# Side chains at the interface of a nanobody and a WYL domain-containing protein

The target was a WYL domain-containing protein: MNVYEALAEMRRLSEEDRSFSFSFMSYNPTKGTSDGIVYVRRGVLRHRETKEHNKNADLIEGYTDLETGEPRRFYQPLLMTFNGQKLILV

The starting nanobody, numbered sequentially, was: EVQLVESGGGLVQAGGSLRLFCAASGFSISGEIMSWLRQAPGKRREWVALIFPDGSANYADSVKDRFTISRDNAKNTVSLQMNSLKPEDTAIYFCARVNVRARGPPPKLLDYWGQGTQVTVSS

Modelled complex:
Amino acid sequence: MNVYEALAEMRRLSEEDRSFSFSFMSYNPTKGTSDGIVYVRRGVLRHRETKEHNKNADLIEGYTDLETGEPRRFYQPLLMTFNGQKLILV
Amino acid sequence: EVQLVESGGGLVQAGGSLRLFCAASGFSISGEIMSWLRQAPGKRREWVALIFPDGSANYADSVKDRFTISRDNAKNTVSLQMNSLKPEDTAIYFCARVNVRARGPPPKLLDYWGQGTQVTVSS
């Protein structure tokens, strides 16, 4: 499964109110740092915001961590696993 | 013009080591996430390693503890030290820039690639 296929499945499940597990590498673009891999046991994607002044909106996914209730974001190229499957970066 | 040029590939016996280099031109690697990928004959391209601007790195499980990615921002290069090489590591290795700024579905996750350097590991 490549990253694009995983993102499409995550979106489909989220539209059905079905959660999934995934992991990604964190990234702070202002500092150029990563705090390592973030593991999400139960998550759903939020609706992608369309913002004319956010040039990176298509690469950023918003999700809700259902175990903490906290809204978070990740960068699509940094997605690592989906439902236990390692992803192919293309 | 943006270019990434890989070098350092070759033929090596199993258990051996190689160091690959990626020279970037047309942009500064400072501030960029850089990566190595590989493609074995008849297989899909897979990621090998990523390195963040601060020098922190992540690796595919198949190469963890054997490969080390590093960056030299002053020389505008990324390198991959490959130790304890196995025949399964035989592939064309590509350097790429990870795109955190792309737009449009599907977004282009890697926006520049090199032409690759061949690594062949004999048993």

All structures and binding outcomes here were computed predictions, not laboratory measurements.

## The CDR loops

The first mutant combined Phe52Asn, Asn99Leu and Leu109Gln, and ranked lower than the starting parent sequence. In CDR2, Asn52 lost the phenyl ring's contacts with target Met25, Tyr27 and Leu78, and the pose shifted. New hydrogen bonds from Gln109 in CDR3 to the target backbone apparently could not compensate.

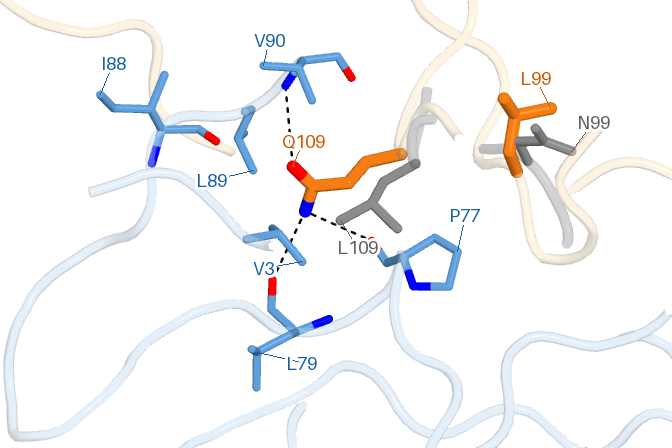
Leu109Gln and Asn99Leu (old side chains gray, new orange) near target Val3, Pro77 and Val90 (blue), with the old binder overlaid on the new pose. Here and below, any dashes link polar atoms that lie close in one sampled model; a bond that most other predictions lack is treated as absent in the text.

Arg101Gly, Ala102Ile and Leu109Gly together were predicted to diminish binding. Gly109 kept the backbone hydrogen bond to target Tyr4 but lost leucine's packing against Val3, Tyr4, Gln76, Pro77 and Leu89, suggesting that this largely hydrophobic patch needed covering.

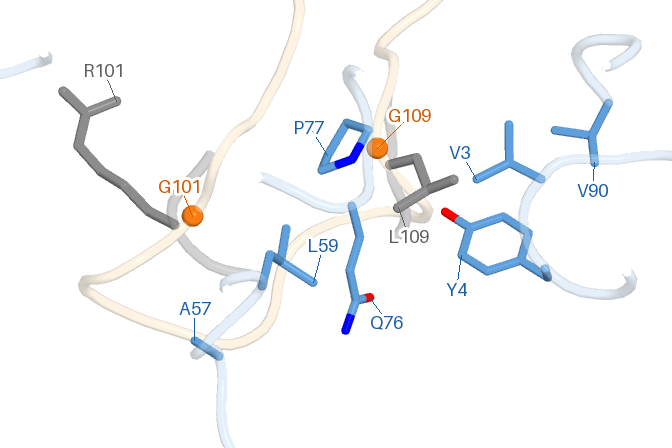
Leu109Gly and Arg101Gly near target Tyr4, Leu59 and Pro77.

The mutant pairing Phe52Glu with Ala102Val ranked far lower. It could not be placed reliably on the target, so its contacts were unknown. A carboxylate would plausibly be costly to bury against target Met25 and Leu78.

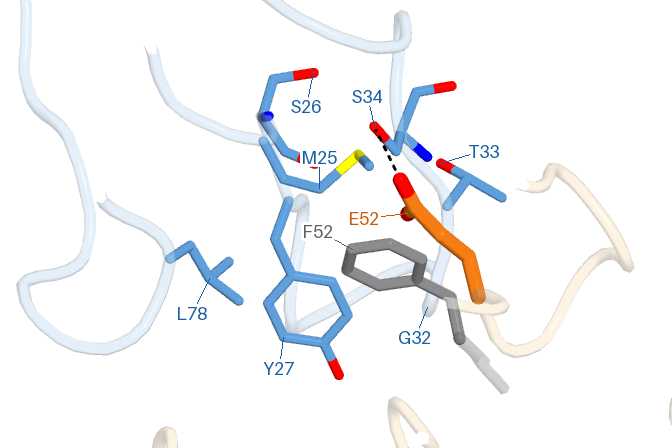
Phe52Glu near target Met25, Tyr27 and Leu78.

For Ala102Ile with Arg103Glu, the predicted effect was negative. Alanine had rested against target Leu59, whereas isoleucine only grazed Asn56 and Ala57. The charge reversal at binder position 103 may also have mattered, although neither residue there made much contact.

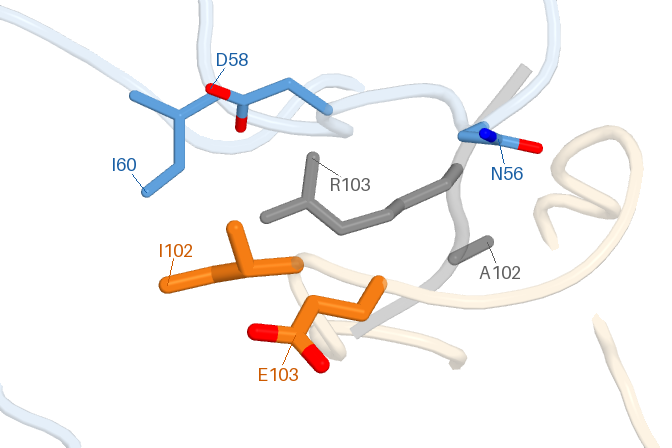
Ala102Ile and Arg103Glu near target Asn56 and Asp58, with the old binder overlaid on the new pose.

With Ile33Arg in CDR1 and Asn58Tyr in CDR2, the nanobody was predicted to bind far more weakly. No dependable pose emerged. Ile33 had touched target Tyr27 and Leu78, and Asn58 target Met25, so buried charge or added bulk could have been responsible.

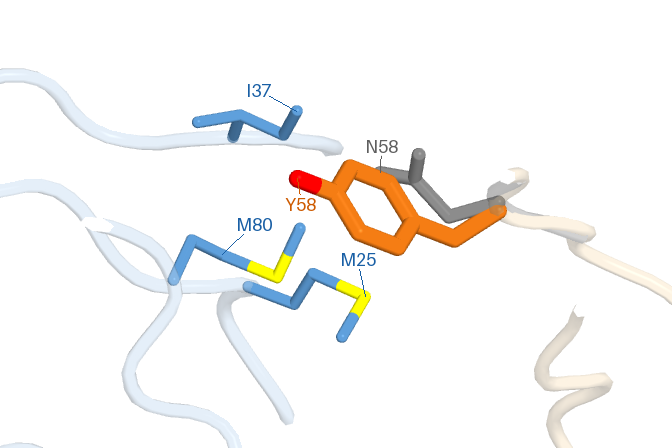
Asn58Tyr near target Met25, Ile37 and Met80, with the mutant overlaid on the earlier pose.

Val100Leu, Pro107Gly and Leu109Tyr left the ranking essentially unchanged and were not kept. Tyr109 hydrogen-bonded to target Gln76, and CDR3 gained backbone bonds to target Ala57 and Leu59. Losses, including proline's contact with target Leu59, may have offset these gains.

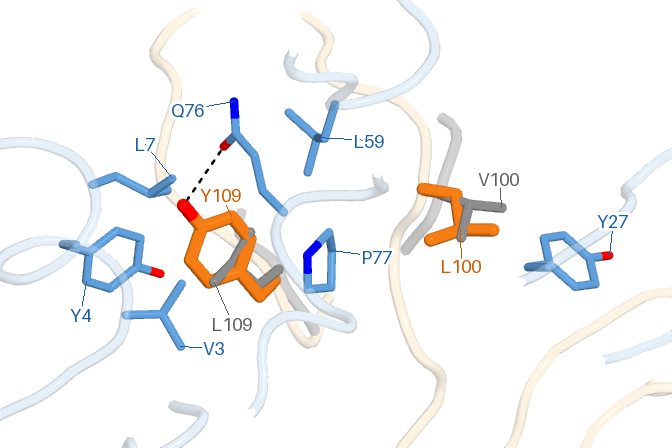
Leu109Tyr and Val100Leu near target Tyr4, Tyr27, Leu59 and Gln76.

## CDR2 against target Met25 and Ser34

The mutant carrying Leu50His and Ser56Thr ranked higher and became the parent sequence. His50 lay against target Met25, as leucine had, while Thr56 packed against target Ser34, which serine had only brushed. Threonine's extra methyl group may have helped, but neither replacement was tested alone.

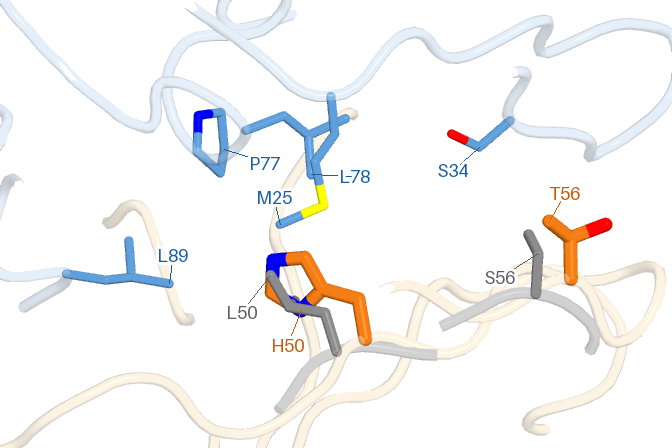
Leu50His and Ser56Thr near target Met25 and Ser34.

Phe52Ile with Asn99Gly was predicted to diminish binding sharply. Ile52 reached only target Thr33 and Ser34, and the binder's framework Trp47 lost target Met25 and Met80. Hydrophobicity without a flat ring seemed insufficient, though glycine may also have loosened CDR3.

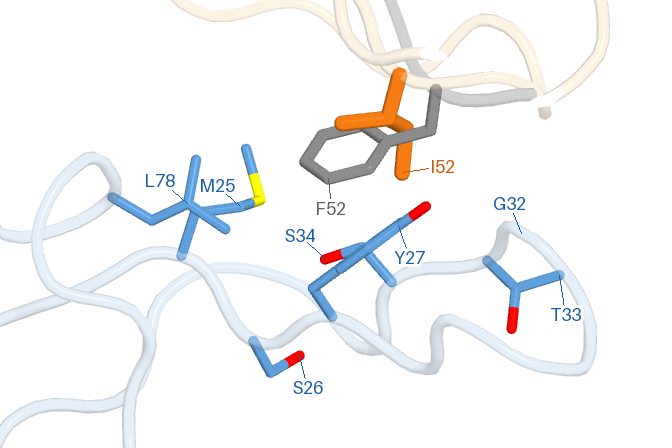
Phe52Ile near target Met25, Tyr27, Thr33 and Ser34.

His50Tyr and Lys108Trp together had a negative predicted effect. Tyr50 left target Met25 for Leu78, Leu89 and the backbone of Pro77. Trp108 settled against target Leu59 while binder Pro107 lost that contact, so the larger rings appeared to displace existing interactions.

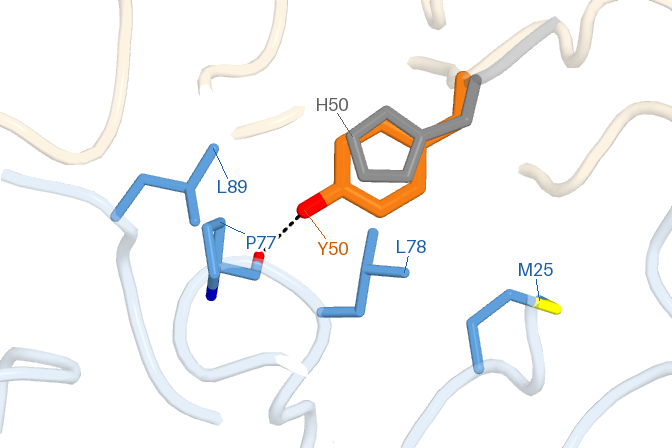
His50Tyr near target Met25, Pro77, Leu78 and Leu89.

## The target's Tyr4 helix and Gly32 loop

A mutant with Arg101Lys and Leu109Tyr was predicted to bind more tightly, and both replacements were carried forward. Compared with leucine, Tyr109 gave up target Leu89 but added Leu7, Leu59, Val90 and a hydrogen bond to Gln76. Lys101 made little contact. A ring with a polar tip plausibly suited this mixed surface, although the earlier, neutral Tyr109 mutant suggested that accompanying replacements mattered.

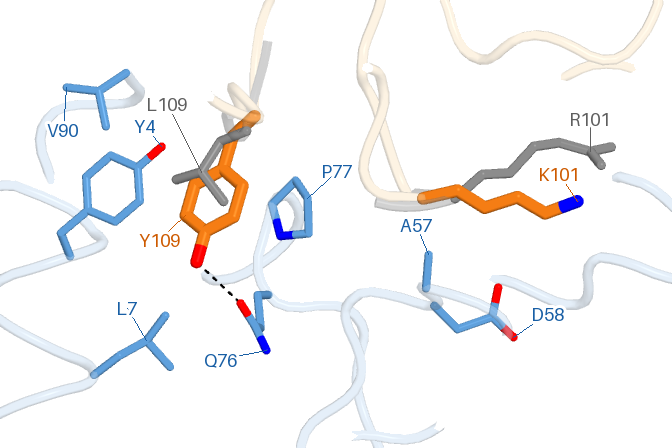
Leu109Tyr and Arg101Lys near target Tyr4, Leu7, Asp58 and Gln76.

Combining Glu32Asp, Pro53Gly and Thr56Lys gave a much lower ranking. Binder position 32 made no lasting contact either way. Gly53 exchanged packing against target Gly32 for a backbone hydrogen bond, and binder positions 56 and 58 both lost hydrogen bonds to target Ser34. CDR2 may have become more flexible and less well anchored.

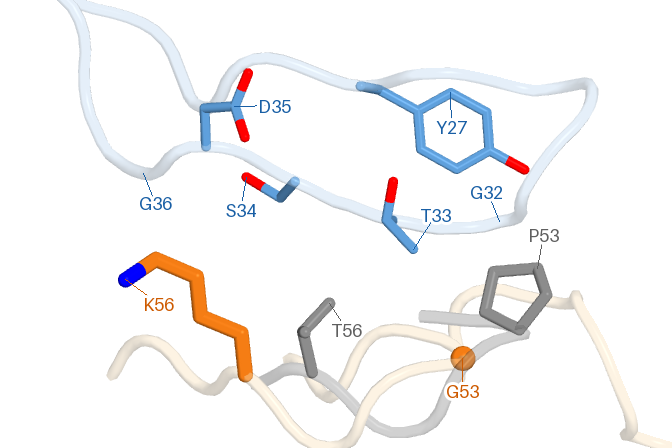
Thr56Lys and Pro53Gly near target Gly32, Ser34 and Gly36.

The Pro53Arg and Tyr109Met mutant was predicted to bind more weakly. Arg53 added hydrogen bonds to the target backbone, but Met109 lacked tyrosine's contacts with target Leu7, Leu59 and Val90 and its hydrogen bond to Gln76. Those losses probably outweighed the new bonds, which would compete with water.

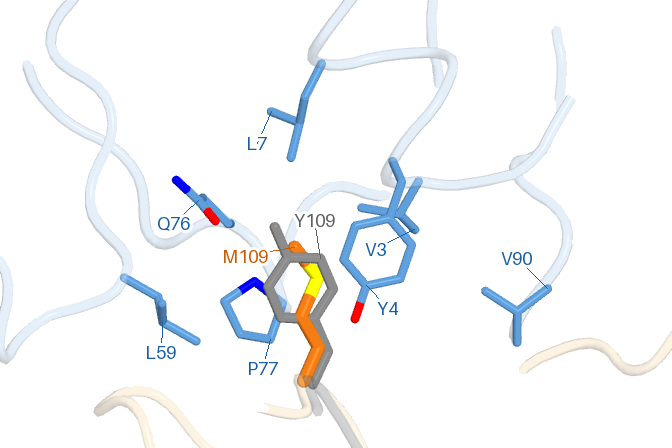
Tyr109Met near target Leu7, Leu59, Gln76 and Val90.

Pro53Gly with Asp54Asn ranked lower. Both positions stopped packing against target Gly32, although Gly53 bonded to its backbone and Asn54 to that of target Ser34. Every mutant lacking Pro53 had fallen behind, consistent with a role for its rigid ring.

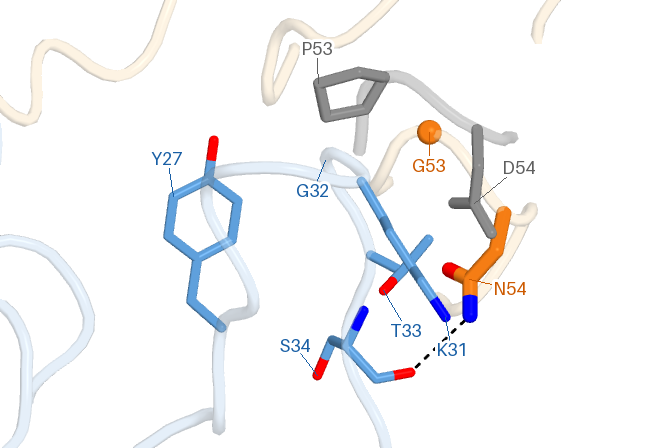
Asp54Asn and Pro53Gly near target Gly32, Thr33 and Ser34.

## CDR3 along the target loop from Glu52 to Leu59

His50Tyr, Asn99Leu and Ala102Tyr were jointly predicted to boost binding, giving a new parent sequence. Tyr102 kept alanine's backbone bond to target Ala57, added one to Asn56, and spread over Glu52, His53, Ala57 and Leu59. Tyr50 reached target Leu78 and, unlike in its pairing with Trp108, retained target Met25. Leu99 remained peripheral. Broader aromatic packing was a likely cause, but the individual contributions were unresolved.

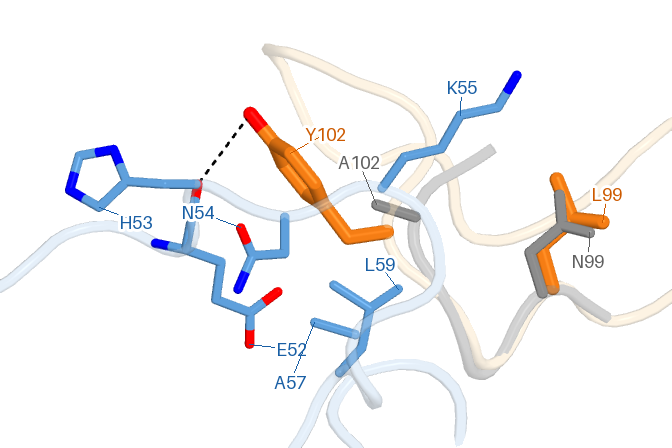
Ala102Tyr and Asn99Leu near target Glu52, His53, Ala57 and Leu59.

The predicted effect of Phe52His with Tyr102Phe was strongly negative. His52 kept only target Ser34, suggesting that a smaller, polar ring poorly matched the hydrophobic surface. Phe102, lacking the hydroxyl, retained its backbone bonds but no longer packed against target Glu52 or Ala57.

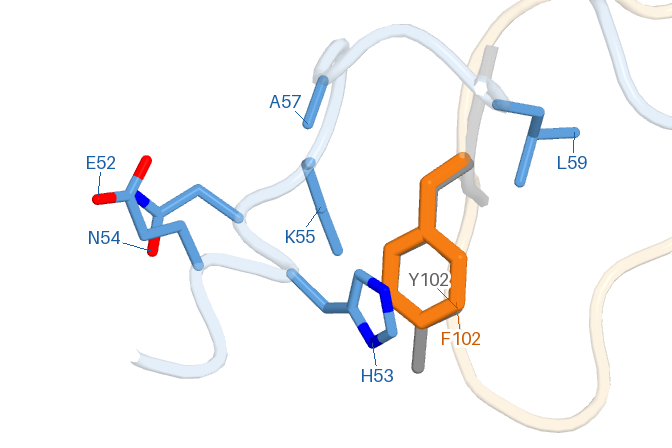
Tyr102Phe near target Glu52, His53, Ala57 and Leu59.

A mutant bearing Tyr50Trp, Phe52Tyr and Tyr102Val ranked far lower. Binder positions 33, 50 and 52 all lost target Leu78, perhaps because the enlarged rings crowded one another. The short Val102 missed target Glu52 and His53 and lost the backbone bond to Asn56.

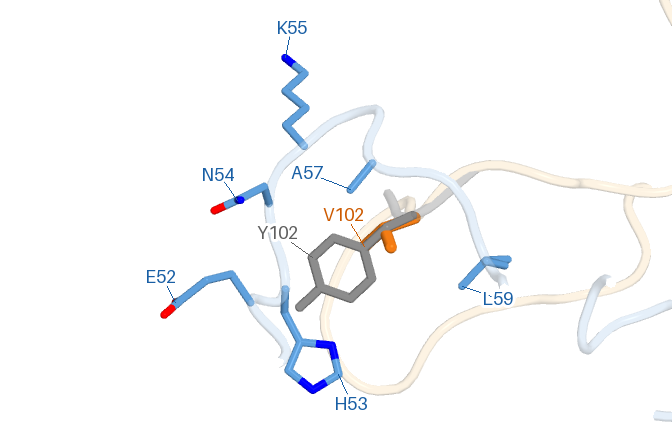
Tyr102Val near target Glu52, His53, Ala57 and Leu59.

Val98Trp and Lys101Ile were predicted to diminish binding greatly. Tryptophan, like valine, only skimmed the target. In the parent sequence, Lys101 had touched target Asn56 and formed a salt bridge with Asp58; isoleucine did neither. Val100 also lost its backbone bond to target Leu59, suggesting that CDR3 was less well seated.

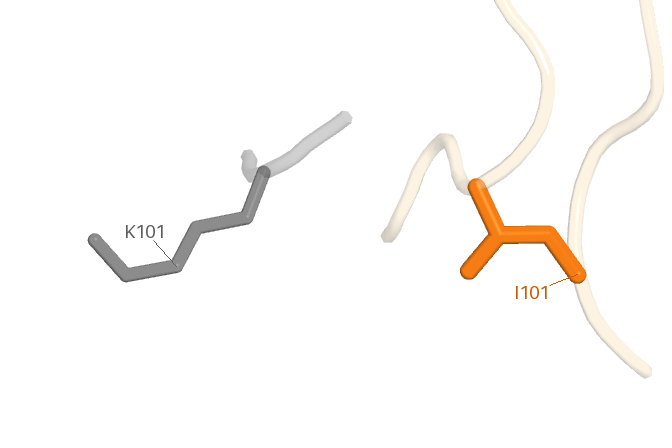
Lys101Ile, with the old binder overlaid on the new pose and no target residue near enough to draw.

## The whole interface

The best design carried Leu50Tyr, Ser56Thr, Asn99Leu, Arg101Lys, Ala102Tyr and Leu109Tyr, and ranked far higher than the start: EVQLVESGGGLVQAGGSLRLFCAASGFSISGEIMSWLRQAPGKRREWVAYIFPDGTANYADSVKDRFTISRDNAKNTVSLQMNSLKPEDTAIYFCARVLVKYRGPPPKYLDYWGQGTQVTVSS

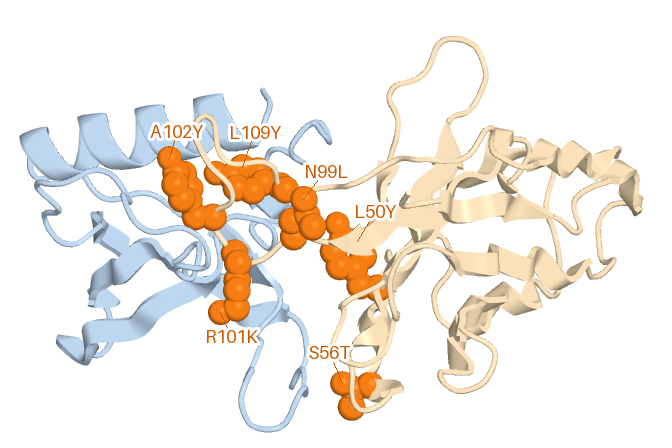
The final complex, with the target pale blue, the binder pale orange and side chains that differ from the start as orange spheres.

The predictions favored aromatic packing in three places: Phe52 and Tyr50, supported by Ile33 and Trp47, over the target surface around Met25, Tyr27 and Leu78; Tyr109 beside the target's Tyr4 helix and Gln76; and Tyr102 along the target loop around His53. They also favored rigid Pro53, with Asp54 and a small polar Thr56, against target residues 32 to 34, and a positive Lys101 near target Asp58.

The predictions disfavored mutants that replaced Phe52, even with another ring, removed Pro53, put a beta-branched residue at 102, removed the charge at 101, or placed glycine, glutamine or methionine at 109. Because replacements always came in groups, these preferences were inferences, but extra hydrogen bonds repeatedly failed to make up for lost hydrophobic packing.